The binding site on this FeS cluster biogenesis domain-containing protein posed a problem of mixed chemistry. A helix bearing both acidic and basic side chains lay beside aliphatic residues and loops presenting proline, glycine and side-chain amides. An antibody Fv therefore had to cover nonpolar surface while accommodating the charged and hydrogen-bonding groups around it.

Target sequence: MYLTITESAQKKIETTCSRHPGQLVFYYESRIGCTCGNNGIFLLKIIQQNDPELDATISSSLGDLPVQGWSLPFLDDEMKLDYNETKSTLVLRSNSGLINDNLLILNDANQAVF

Starting Fv: VH: QVQLQESGPGLVKPSETLSLTCTVSGFSLSVYFLHWVRQAPGKGLEWLGVILGEDDTEYNTPFTSRLTISVDTSKNQFSLKLSSVTAADTAVYYCARELLLAFDHWGQGTLVTVSS VL: EIVLTQSPDFQSVTPKEKVTITCRASQSVGISLHWYQQKPDQSPKLLIKHASTLESGIPSRFSGSGSGTDFTLTINSLEAEDAATYYCQQFQGFTLTFGQGTKLEIK

Co-folded model of the target and the binder:
């Protein structure tokens, strides 16, 4: 399982991390949507405290990113994180299609910092 | 393979400008933060400054008036210029790559001696 | 500016012993604290990032812990090649600082 991060996405992520210090993690946020079948969504978080739920990693061009191990079945073997210059958004795709067309980076307080 | 290599004169006269170049290979220098760190003989590590891309620089406060960091992407190089040097600027100078706030790769360092 | 104070400055150690080095920050840095090893006449090498994450290729006898202001680097069974100076580092805001270093020597 590998996450390719494009140069444009990497620059946005590195710049965000320099302004919001912490550990960058790949995170499945399960509290999105209604109770009637909306699932969670993958995003990035910058954490300032250890989270024992982050017990696995995903290999990437930014190194290994911590992730919830139980969320891995929701992903594909090959994924790509890109930056849409027109919309100013991070976009996560896999070989199976779009995963998140507006991928946020959250801080420990669940506030968007990107 | 990620590599960084410092180069430049080993001897600089007081009041002149110290000029060093770091040549990189194995990565795109435009998307990583690139740092200069120095170490006076027998002393600890001292952060000098950082550059991202061509013009997004930050310098450690004591050096803001004397330090310039620049990049030449066509040569895979970034450079250090430190003006008005004194004997206190004698040190081993390192270039380093930052990945997510930590320095994952360092050059081997080059000793610069400031002496008349 | 965030000052990082390491303890001890110097320690003479016997192989196979457990060694503990501390780093104290003057204000909280969360888990944004990193450890480096510098052997004589070599450049620094990253050991631990984000307080406790071991860098790839670093022996498992090295570990890190802590958050906020108090951090620890542990070497669980010291080997002769671990004779080096160890530095902690933080980067928060526009300040990047190193601790003053902890030198380990083999008895």
């Amino acid at each position: 399982m590998y996450l390719t991060i494009t140069e444009s996405a990497q620059k946005k992520i590195e710049t965000t991390c320099s302004r919001h210090p912490g550990q960058l993690v790949f995170y499945y946020e399960s509290r999105i949507g209604c109770t009637c079948g909306n699932n969670g969504i993958f995003l990035l978080k910058i954490i300032q405290q250890n989270d024992p739920e982050l017990d696995a990693t995903i290999s990437s061009s930014l190194g290994d990113l911590p992730v919830q191990g139980w969320s891995l079945p929701f992903l594909d073997d090959e994924m790509k994180l890109d930056y849409n210059e027109t919309k100013s958004t991070l976009v996560l795709r896999s070989n199976s299609g779009l995963i998140n067309d507006n991928l946020l980076i959250l801080n420990d307080a669940n506030q968007a910092v990107f | 393979q990620v590599q960084l290599q410092e180069s430049g004169p080993g001897l600089v006269k007081p009041s002149e400008t110290l000029s060093l170049t770091c040549t990189v290979s194995g990565f795109s220098l435009s998307v990583y933060f690139l740092h200069w760190v120095r170490q006076a003989p027998g002393k600890g590590l001292e952060w000098l400054g950082v550059i991202l891309g061509e013009d997004d620089t930050e310098y450690n406060t004591p050096f803001t008036s004397r330090l310039t960091i620049s990049v030449d992407t066509s040569k895979n190089q970034f450079s250090l210029k430190l003006s008005s040097v004194t004997a206190a600027d004698t040190a081993v100078y390192y270039c380093a790559r930052e990945l997510l706030l930590a320095f994952d790769h360092w050059g081997q360092g080059t000793l610069v001696t400031v002496s008349s | 500016e965030i000052v990082l104070t390491q303890s001890p400055d110097f320690q003479s150690v016997t192989p196979k012993e457990k060694v503990t080095i501390t780093c104290r920050a003057s204000q909280s840095v969360g888990i944004s604290l990193h450890w480096y090893q510098q052997k004589p006449d070599q450049s620094p090498k990253l050991l631990i990032k984000h307080a406790s994450t071991l860098e790839s290729g670093i022996p498992s006898r090295f570990s890190g812990s802590g958050s906020g202001t108090d951090f620890t680097l542990t070497i669980n069974s010291l080997e002769a090649e671990d004779a080096a100076t160890y530095y902690c580092q933080q980067f928060q805001g526009f300040t990047l600082t190193f601790g003053q270093g902890t030198k380990l020597e083999i008895k």

All structures and binding effects described here, however plausible, were computed rather than measured. Residues are numbered sequentially along each chain, not by an antibody scheme. Binder residues are marked VH or VL, and unmarked residues belong to the target.

In the first trial, with VL I31Y/S32T in place, predicted binding was weaker than for the starting design. In CDR-L1, VL Ile31 had lain against Ile47, Gln48 and Gln49, sharing a backbone hydrogen bond with Gln48. Tyrosine exchanged that bond and the Ile47 contact for a bond to the Asn50 backbone. VL Thr32 touched Pro21 and Gly22 but lacked the serine's bond to the Gly22 backbone. The new contacts apparently did not repay these losses.

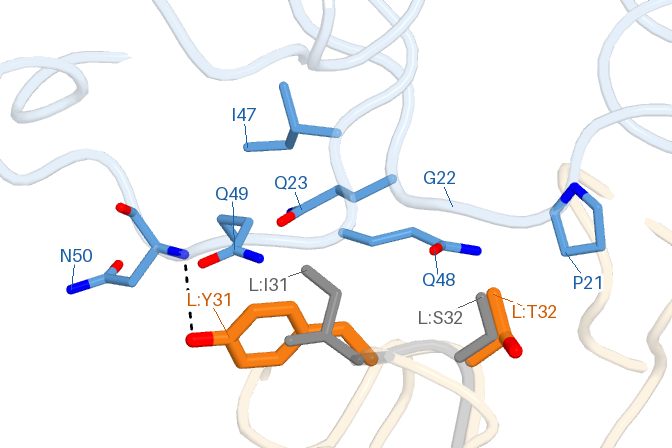
VL I31Y/S32T near Pro21, Gly22 and Ile47 to Asn50, with old side chains gray, new ones orange and target residues blue. Throughout, dashed lines are the polar contacts of just the one model drawn; the text follows the consensus of the predictions, so the two can differ.

In the VH V31I/E98L variant, predicted recognition was far poorer than in the starting design. VH Ile31 in CDR-H1 met Glu7 and Gln10, as valine had. Leucine in CDR-H3 removed a negative charge near Glu14 but made little contact itself. Elsewhere, VH Asp56 gained a salt bridge to Arg19, and VH Phe33 lost Ser18. These changes did not readily explain so large a decline.

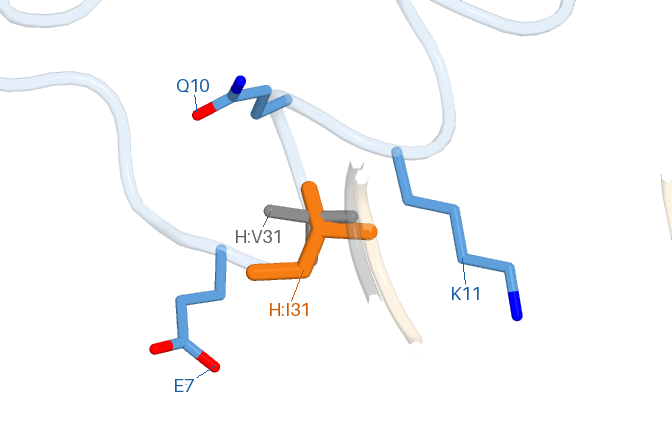
VH V31I with Glu7, Gln10 and Lys11.

From what the model indicated, VH L100N likely diminished binding greatly. VH Leu100 in CDR-H3 had rested against Leu24 and hydrogen-bonded through its backbone to Glu14. The variant could not be placed reliably, so its contacts were unknown. A short, polar amide was presumably a poor substitute for leucine on this hydrophobic patch.

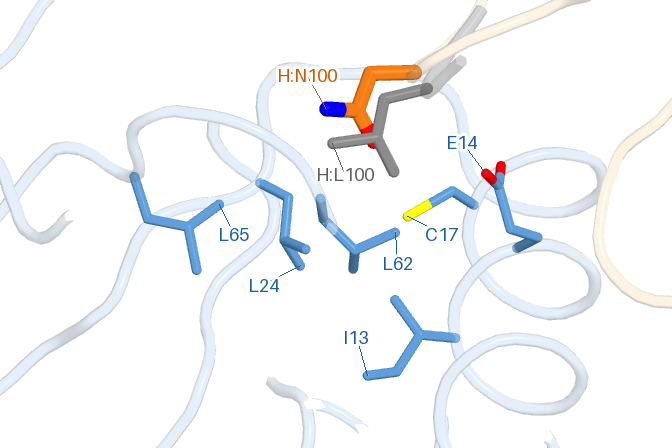
VH L100N, laid onto the earlier design's pose, with Glu14, Leu24 and Leu62.

According to the prediction, the VH L100F/F103L variant bound worse than the starting design. VH Phe100 kept the backbone bond to Glu14 and reached Ile13, Cys17 and Leu62 as well as Leu24. VH position 103 had no persistent target contact with either side chain. The ring may have fitted poorly despite its wider reach, or the second mutation may have altered support for the loop.

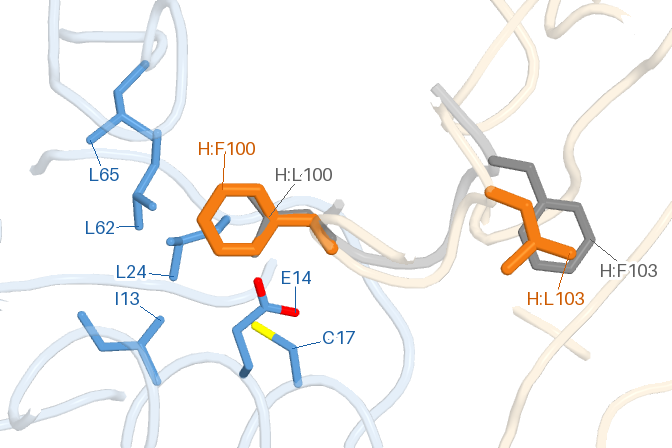
VH L100F/F103L with Ile13, Cys17, Leu24 and Leu62.

The next trial introduced VL I31F/F91L, which sharply lowered predicted affinity relative to the starting design. VL Phe31 still covered Ile47 to Gln49 but, like tyrosine, lost the backbone bond to Gln48. VL position 91 only grazed Pro21 before and after, and VL Gly93 gained a backbone bond to Ser18. A ring may have displaced CDR-L1, although the two mutations were not separated.

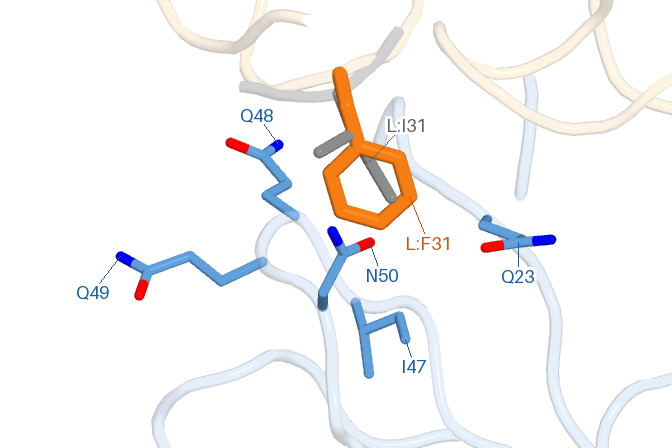
VL I31F with Ile47, Gln48 and Gln49.

With VH V31I/L100F in place, modelled binding was much weaker than for the starting design. VH Ile31 retained Glu7 and Gln10, while VH Phe100 again spread across the hydrophobic patch and kept its backbone bond. Each mutation had now appeared in two unfavorable pairs, but no lost contact identified the cause.

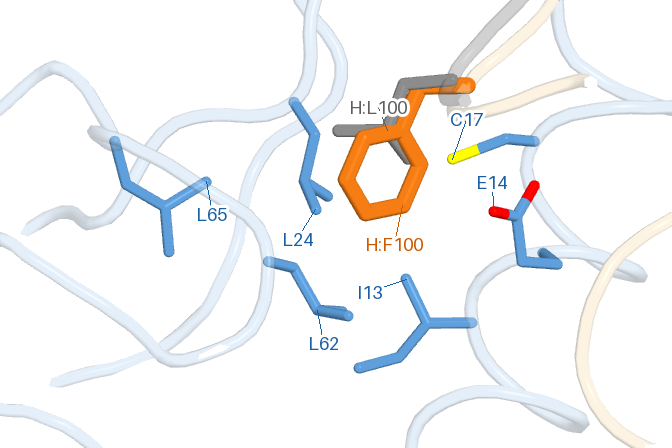
VH L100F with Ile13, Glu14, Cys17, Leu24 and Leu62.

In the VL G93D variant, predicted recognition improved over the starting design, making this the best design so far. The CDR-L3 glycine had brushed Ser18 and Pro21, whereas aspartate held no stable contact. VH Tyr32 gained a hydrogen bond to Gln10, and VL Gln92 loosened from Pro21. The benefit may have been indirect, since replacing glycine restricts a loop's flexibility.

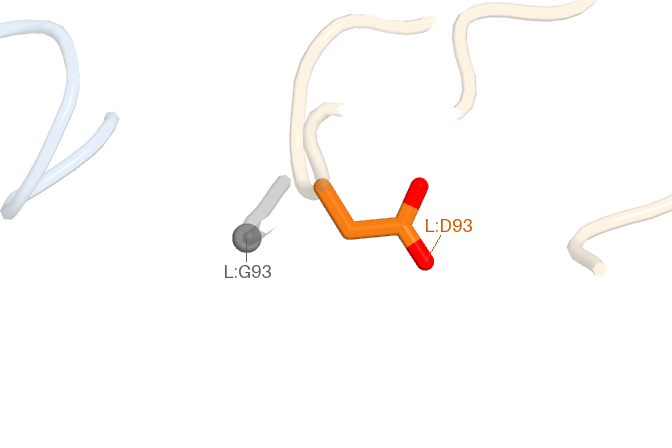
VL G93D, with no target residue close enough to be drawn.

The model suggested that VH L100Y with VL H50Q greatly diminished binding relative to the best design so far. VH Leu100 had contacted Leu24 and Leu62, and VL His50 in CDR-L2 had lain against Gln23. No dependable pose emerged for the variant. Burying a bulky ring and its hydroxyl could have been costly, as could losing the histidine.

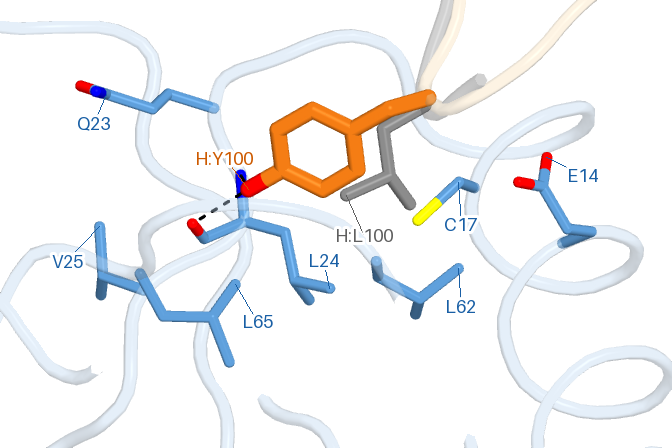
VH L100Y with Glu14, Cys17, Leu24 and Leu62.

The VH L100F/L101G variant was predicted to bind far worse than the best design so far. VH Phe100 covered the hydrophobic patch, this time without the backbone bond to Glu14. Glycine gave up the contacts of VH Leu101 with Cys17 and Pro21, although VL Gln92 regained the proline. Lost nonpolar packing and a more flexible CDR-H3 were both plausible costs.

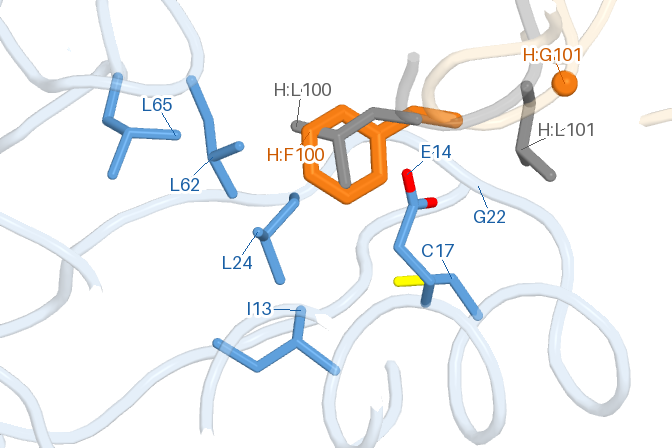
VH L100F/L101G with Glu14, Cys17, Leu24 and Leu62.

For VH L100Q with VL Q92Y, computed affinity was lowered relative to the best design so far. VH Gln100 kept Leu24 and the backbone bond and added another hydrogen bond to Glu14, but lost Leu62. VL Tyr92 settled against Pro21 and Gln48, which glutamine had only skimmed, while VL Ile31 lost Ile47. The added contacts may not have offset the lost aliphatic packing.

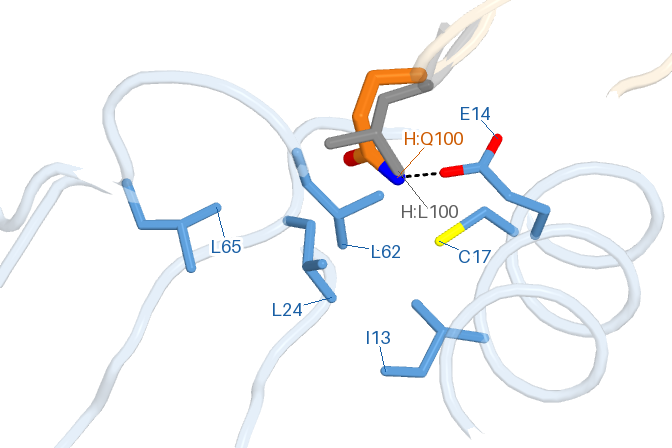
VH L100Q with Glu14, Leu24 and Leu62.

With VH Y32K in place, predicted binding was much weaker than for the best design so far. The CDR-H1 tyrosine had both hydrogen-bonded to Gln10 and packed against it, and lysine preserved only the bond. This single mutation suggested that the ring's surface mattered, or that a flexible cation was poorly accommodated there.

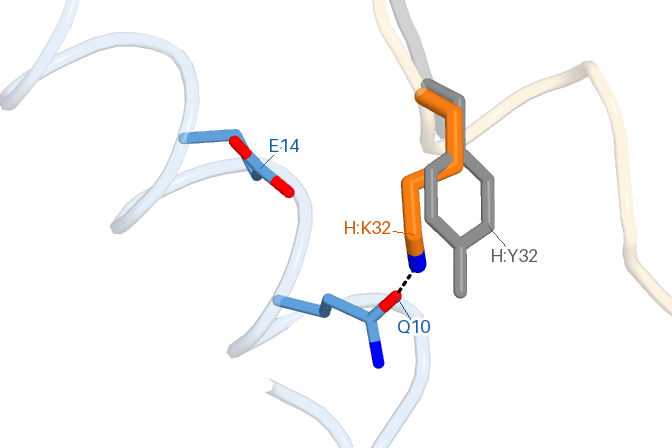
VH Y32K with Gln10 and Glu14.

In the variant combining VH L52F and VL F94Y, predicted recognition improved over the best design so far, and both mutations were carried forward. In CDR-H2, VH Leu52 had scarcely reached Thr15, whereas phenylalanine lay against Lys11, whose long side chain can pair well with an aromatic face. VL position 94 stayed in marginal contact with Ser18, and VH Val31 gained a backbone bond to Gln10. Neither mutation was tested alone.

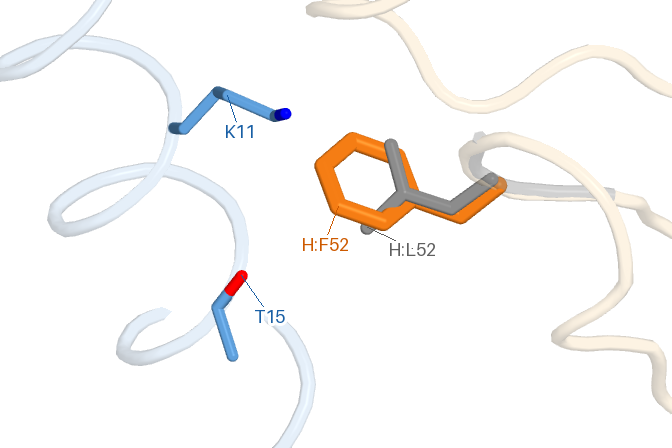
VH L52F with Lys11 and Thr15.

By the model's estimate, VH E98M with VL Q92S likely enhanced binding further, and this variant became the best design so far. Methionine only grazed Glu14 but removed the like charge beside it. VL Ser92 fitted against Pro21 more closely than glutamine had. VH Phe52 also gained Glu14, VL Ser32 gained Pro21, and VL Asp93 formed a backbone bond with Ser18. Relief of repulsion may have contributed, but it had not sufficed in the earlier pair containing VH E98L.

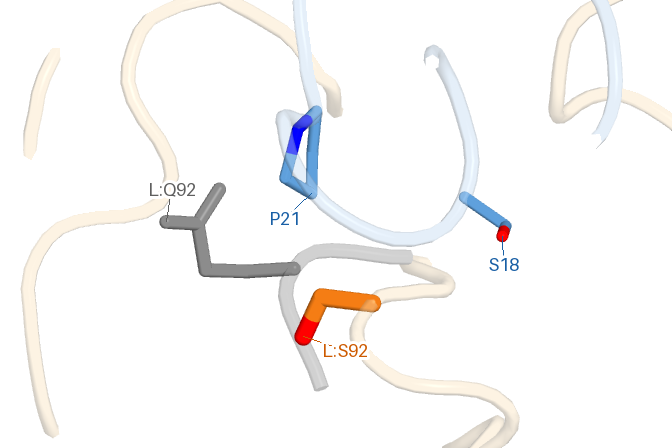
VL Q92S with Ser18 and Pro21, the old binder laid onto the new pose.

According to the prediction, VH V31L with VL G30L bound far worse than the best design so far. Both leucines added contacts, VH Leu31 with Lys11 and VL Leu30 more firmly with Gln48. VL Ile31 exchanged Gln49 for Gly22, however, and both VH Leu101 and VL Ser92 lost Pro21. Added bulk may have shifted the Fv away from the proline.

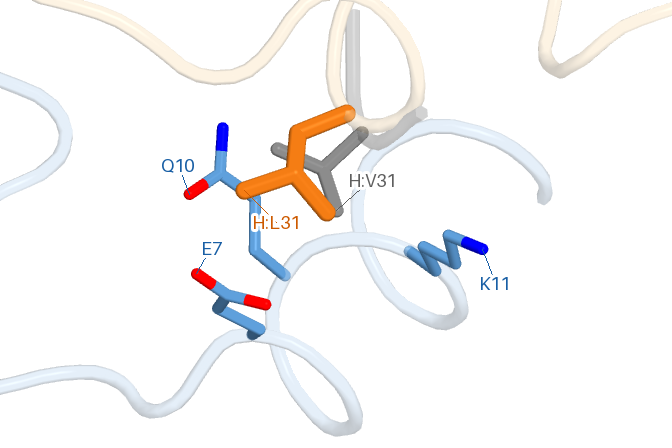
VH V31L with Glu7, Gln10 and Lys11.

The following trial paired VH S30N with VL S32Y, and expected affinity fell well below that of the best design so far. VH Ser30 had hardly touched Lys11, whereas VL Ser32 had sat against Pro21 and bonded to the Gly22 backbone. The variant's pose was too uncertain to interpret, although tyrosine may have been too large for the serine's place.

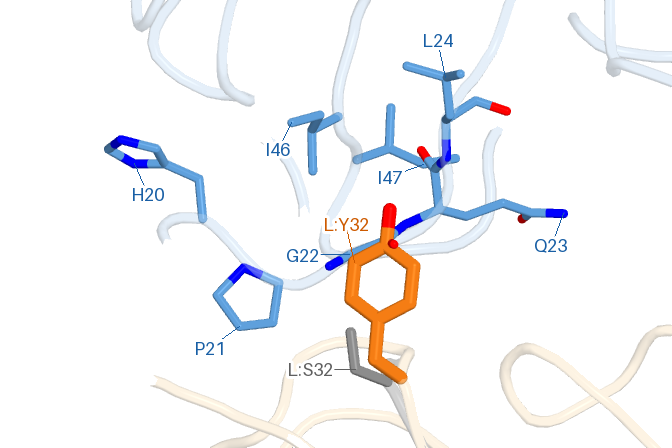
VL S32Y, laid onto the earlier design's pose, with Pro21, Gly22 and Gln23.

With VH V31Q/L100N in place, computed binding was far weaker than for the best design so far. VH Gln31 hydrogen-bonded to Gln10 and the Ile5 backbone. VH Asn100 bonded to the Leu62 backbone but surrendered the leucine's packing and its bond to Glu14. VL Ile31 also lost Ile47 and Gln49, and VL Thr53 its bond to Gln23. The outcome agreed with that of VH L100N alone.

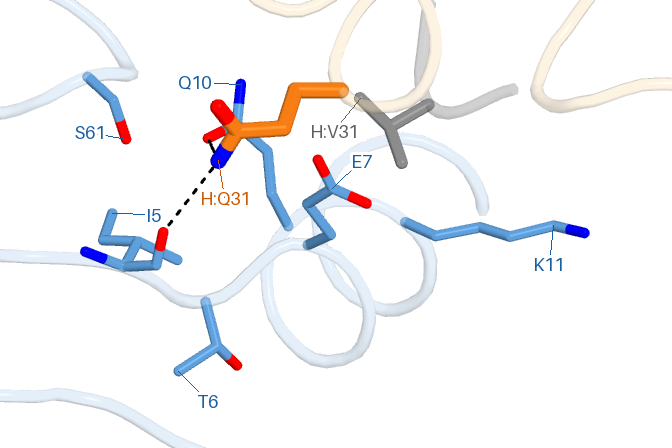
VH V31Q with Ile5, Glu7 and Gln10.

In the VH V31D/L101I variant, modelled recognition was poorer than in the best design so far. VH Asp31 kept the backbone bond to Gln10 but no longer packed against it, and placed a negative charge near Glu7. VH Ile101 retained Cys17 and Pro21, while VL Ser92 lost Pro21. Charge repulsion was a plausible contributor.

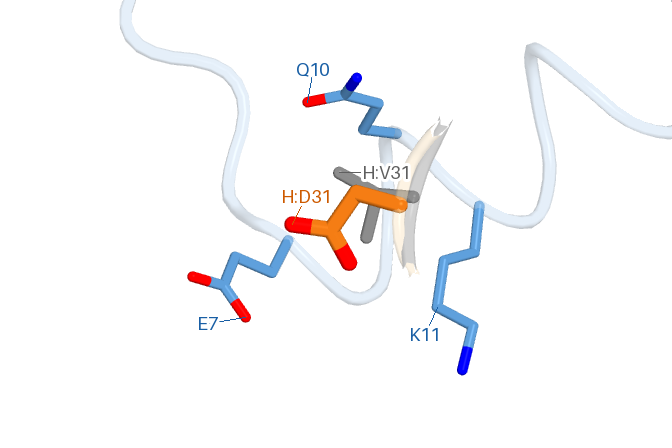
VH V31D with Glu7, Gln10 and Lys11.

The model indicated that VH F52L with VL S52K likely diminished binding relative to the best design so far. Restoring leucine gave up Lys11 and Glu14, and VL Lys52 touched Asn50 without the serine's hydrogen bond. VL Ile31 regained its backbone bond to Gln48, while VH Val31 lost its own to Gln10. Either mutation could have accounted for the decline.

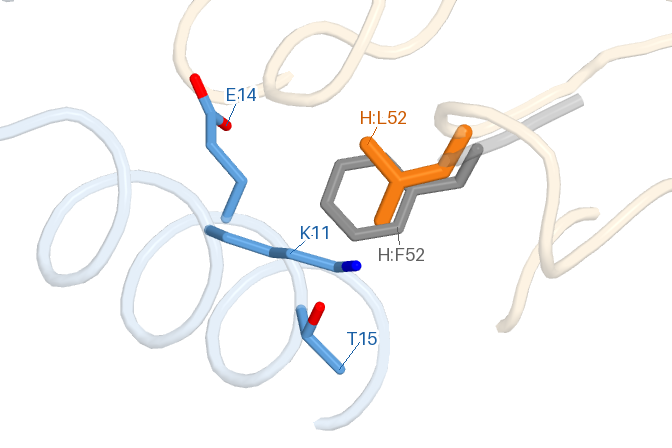
VH F52L with Lys11, Glu14 and Thr15.

The best design overall carried VH L52F/E98M and VL Q92S/G93D/F94Y. It was predicted to bind far better than the starting Fv, with a confidently modelled interface.

Final Fv: VH: QVQLQESGPGLVKPSETLSLTCTVSGFSLSVYFLHWVRQAPGKGLEWLGVIFGEDDTEYNTPFTSRLTISVDTSKNQFSLKLSSVTAADTAVYYCARMLLLAFDHWGQGTLVTVSS VL: EIVLTQSPDFQSVTPKEKVTITCRASQSVGISLHWYQQKPDQSPKLLIKHASTLESGIPSRFSGSGSGTDFTLTINSLEAEDAATYYCQQFSDYTLTFGQGTKLEIK

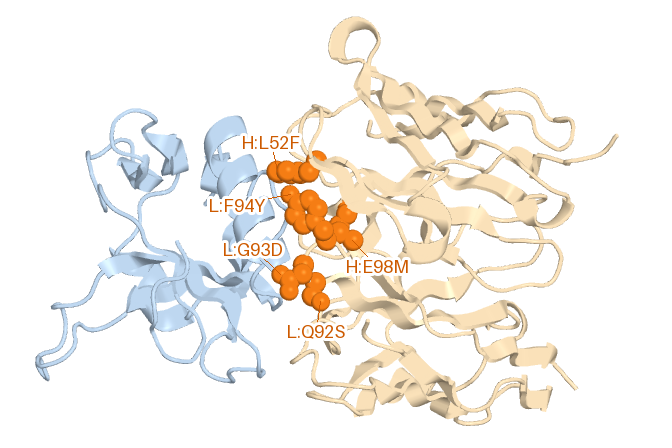
The final complex, with the target pale blue, the binder pale orange and side chains differing from the start as orange spheres.

Taken together, the predictions favored an aliphatic CDR-H3, with VH Leu99, VH Leu100 and VH Leu101 covering Leu62, Leu24, Cys17 and Pro21. Along the helix, they favored compact VH Val31, aromatic side chains at VH positions 32, 33 and 52, and neutral methionine at VH position 98. In VL, the preferred set comprised isoleucine at 31 against Ile47 to Gln49, small serines at 32 and 92 beside Pro21, aspartate at 93, and polar residues at 50, 52 and 53 facing Gln23 and Asn50.

The predictions disfavored polar or aromatic replacements at VH position 100, lysine at VH position 32, larger or acidic residues at VH position 31, and rings at VL positions 31 and 32. Only VH L100N, VH Y32K and VL G93D were tested singly, so the other preferences remained tentative. In general, this site favored close nonpolar fit and few like-charge neighbors over extra contacts gained at their expense.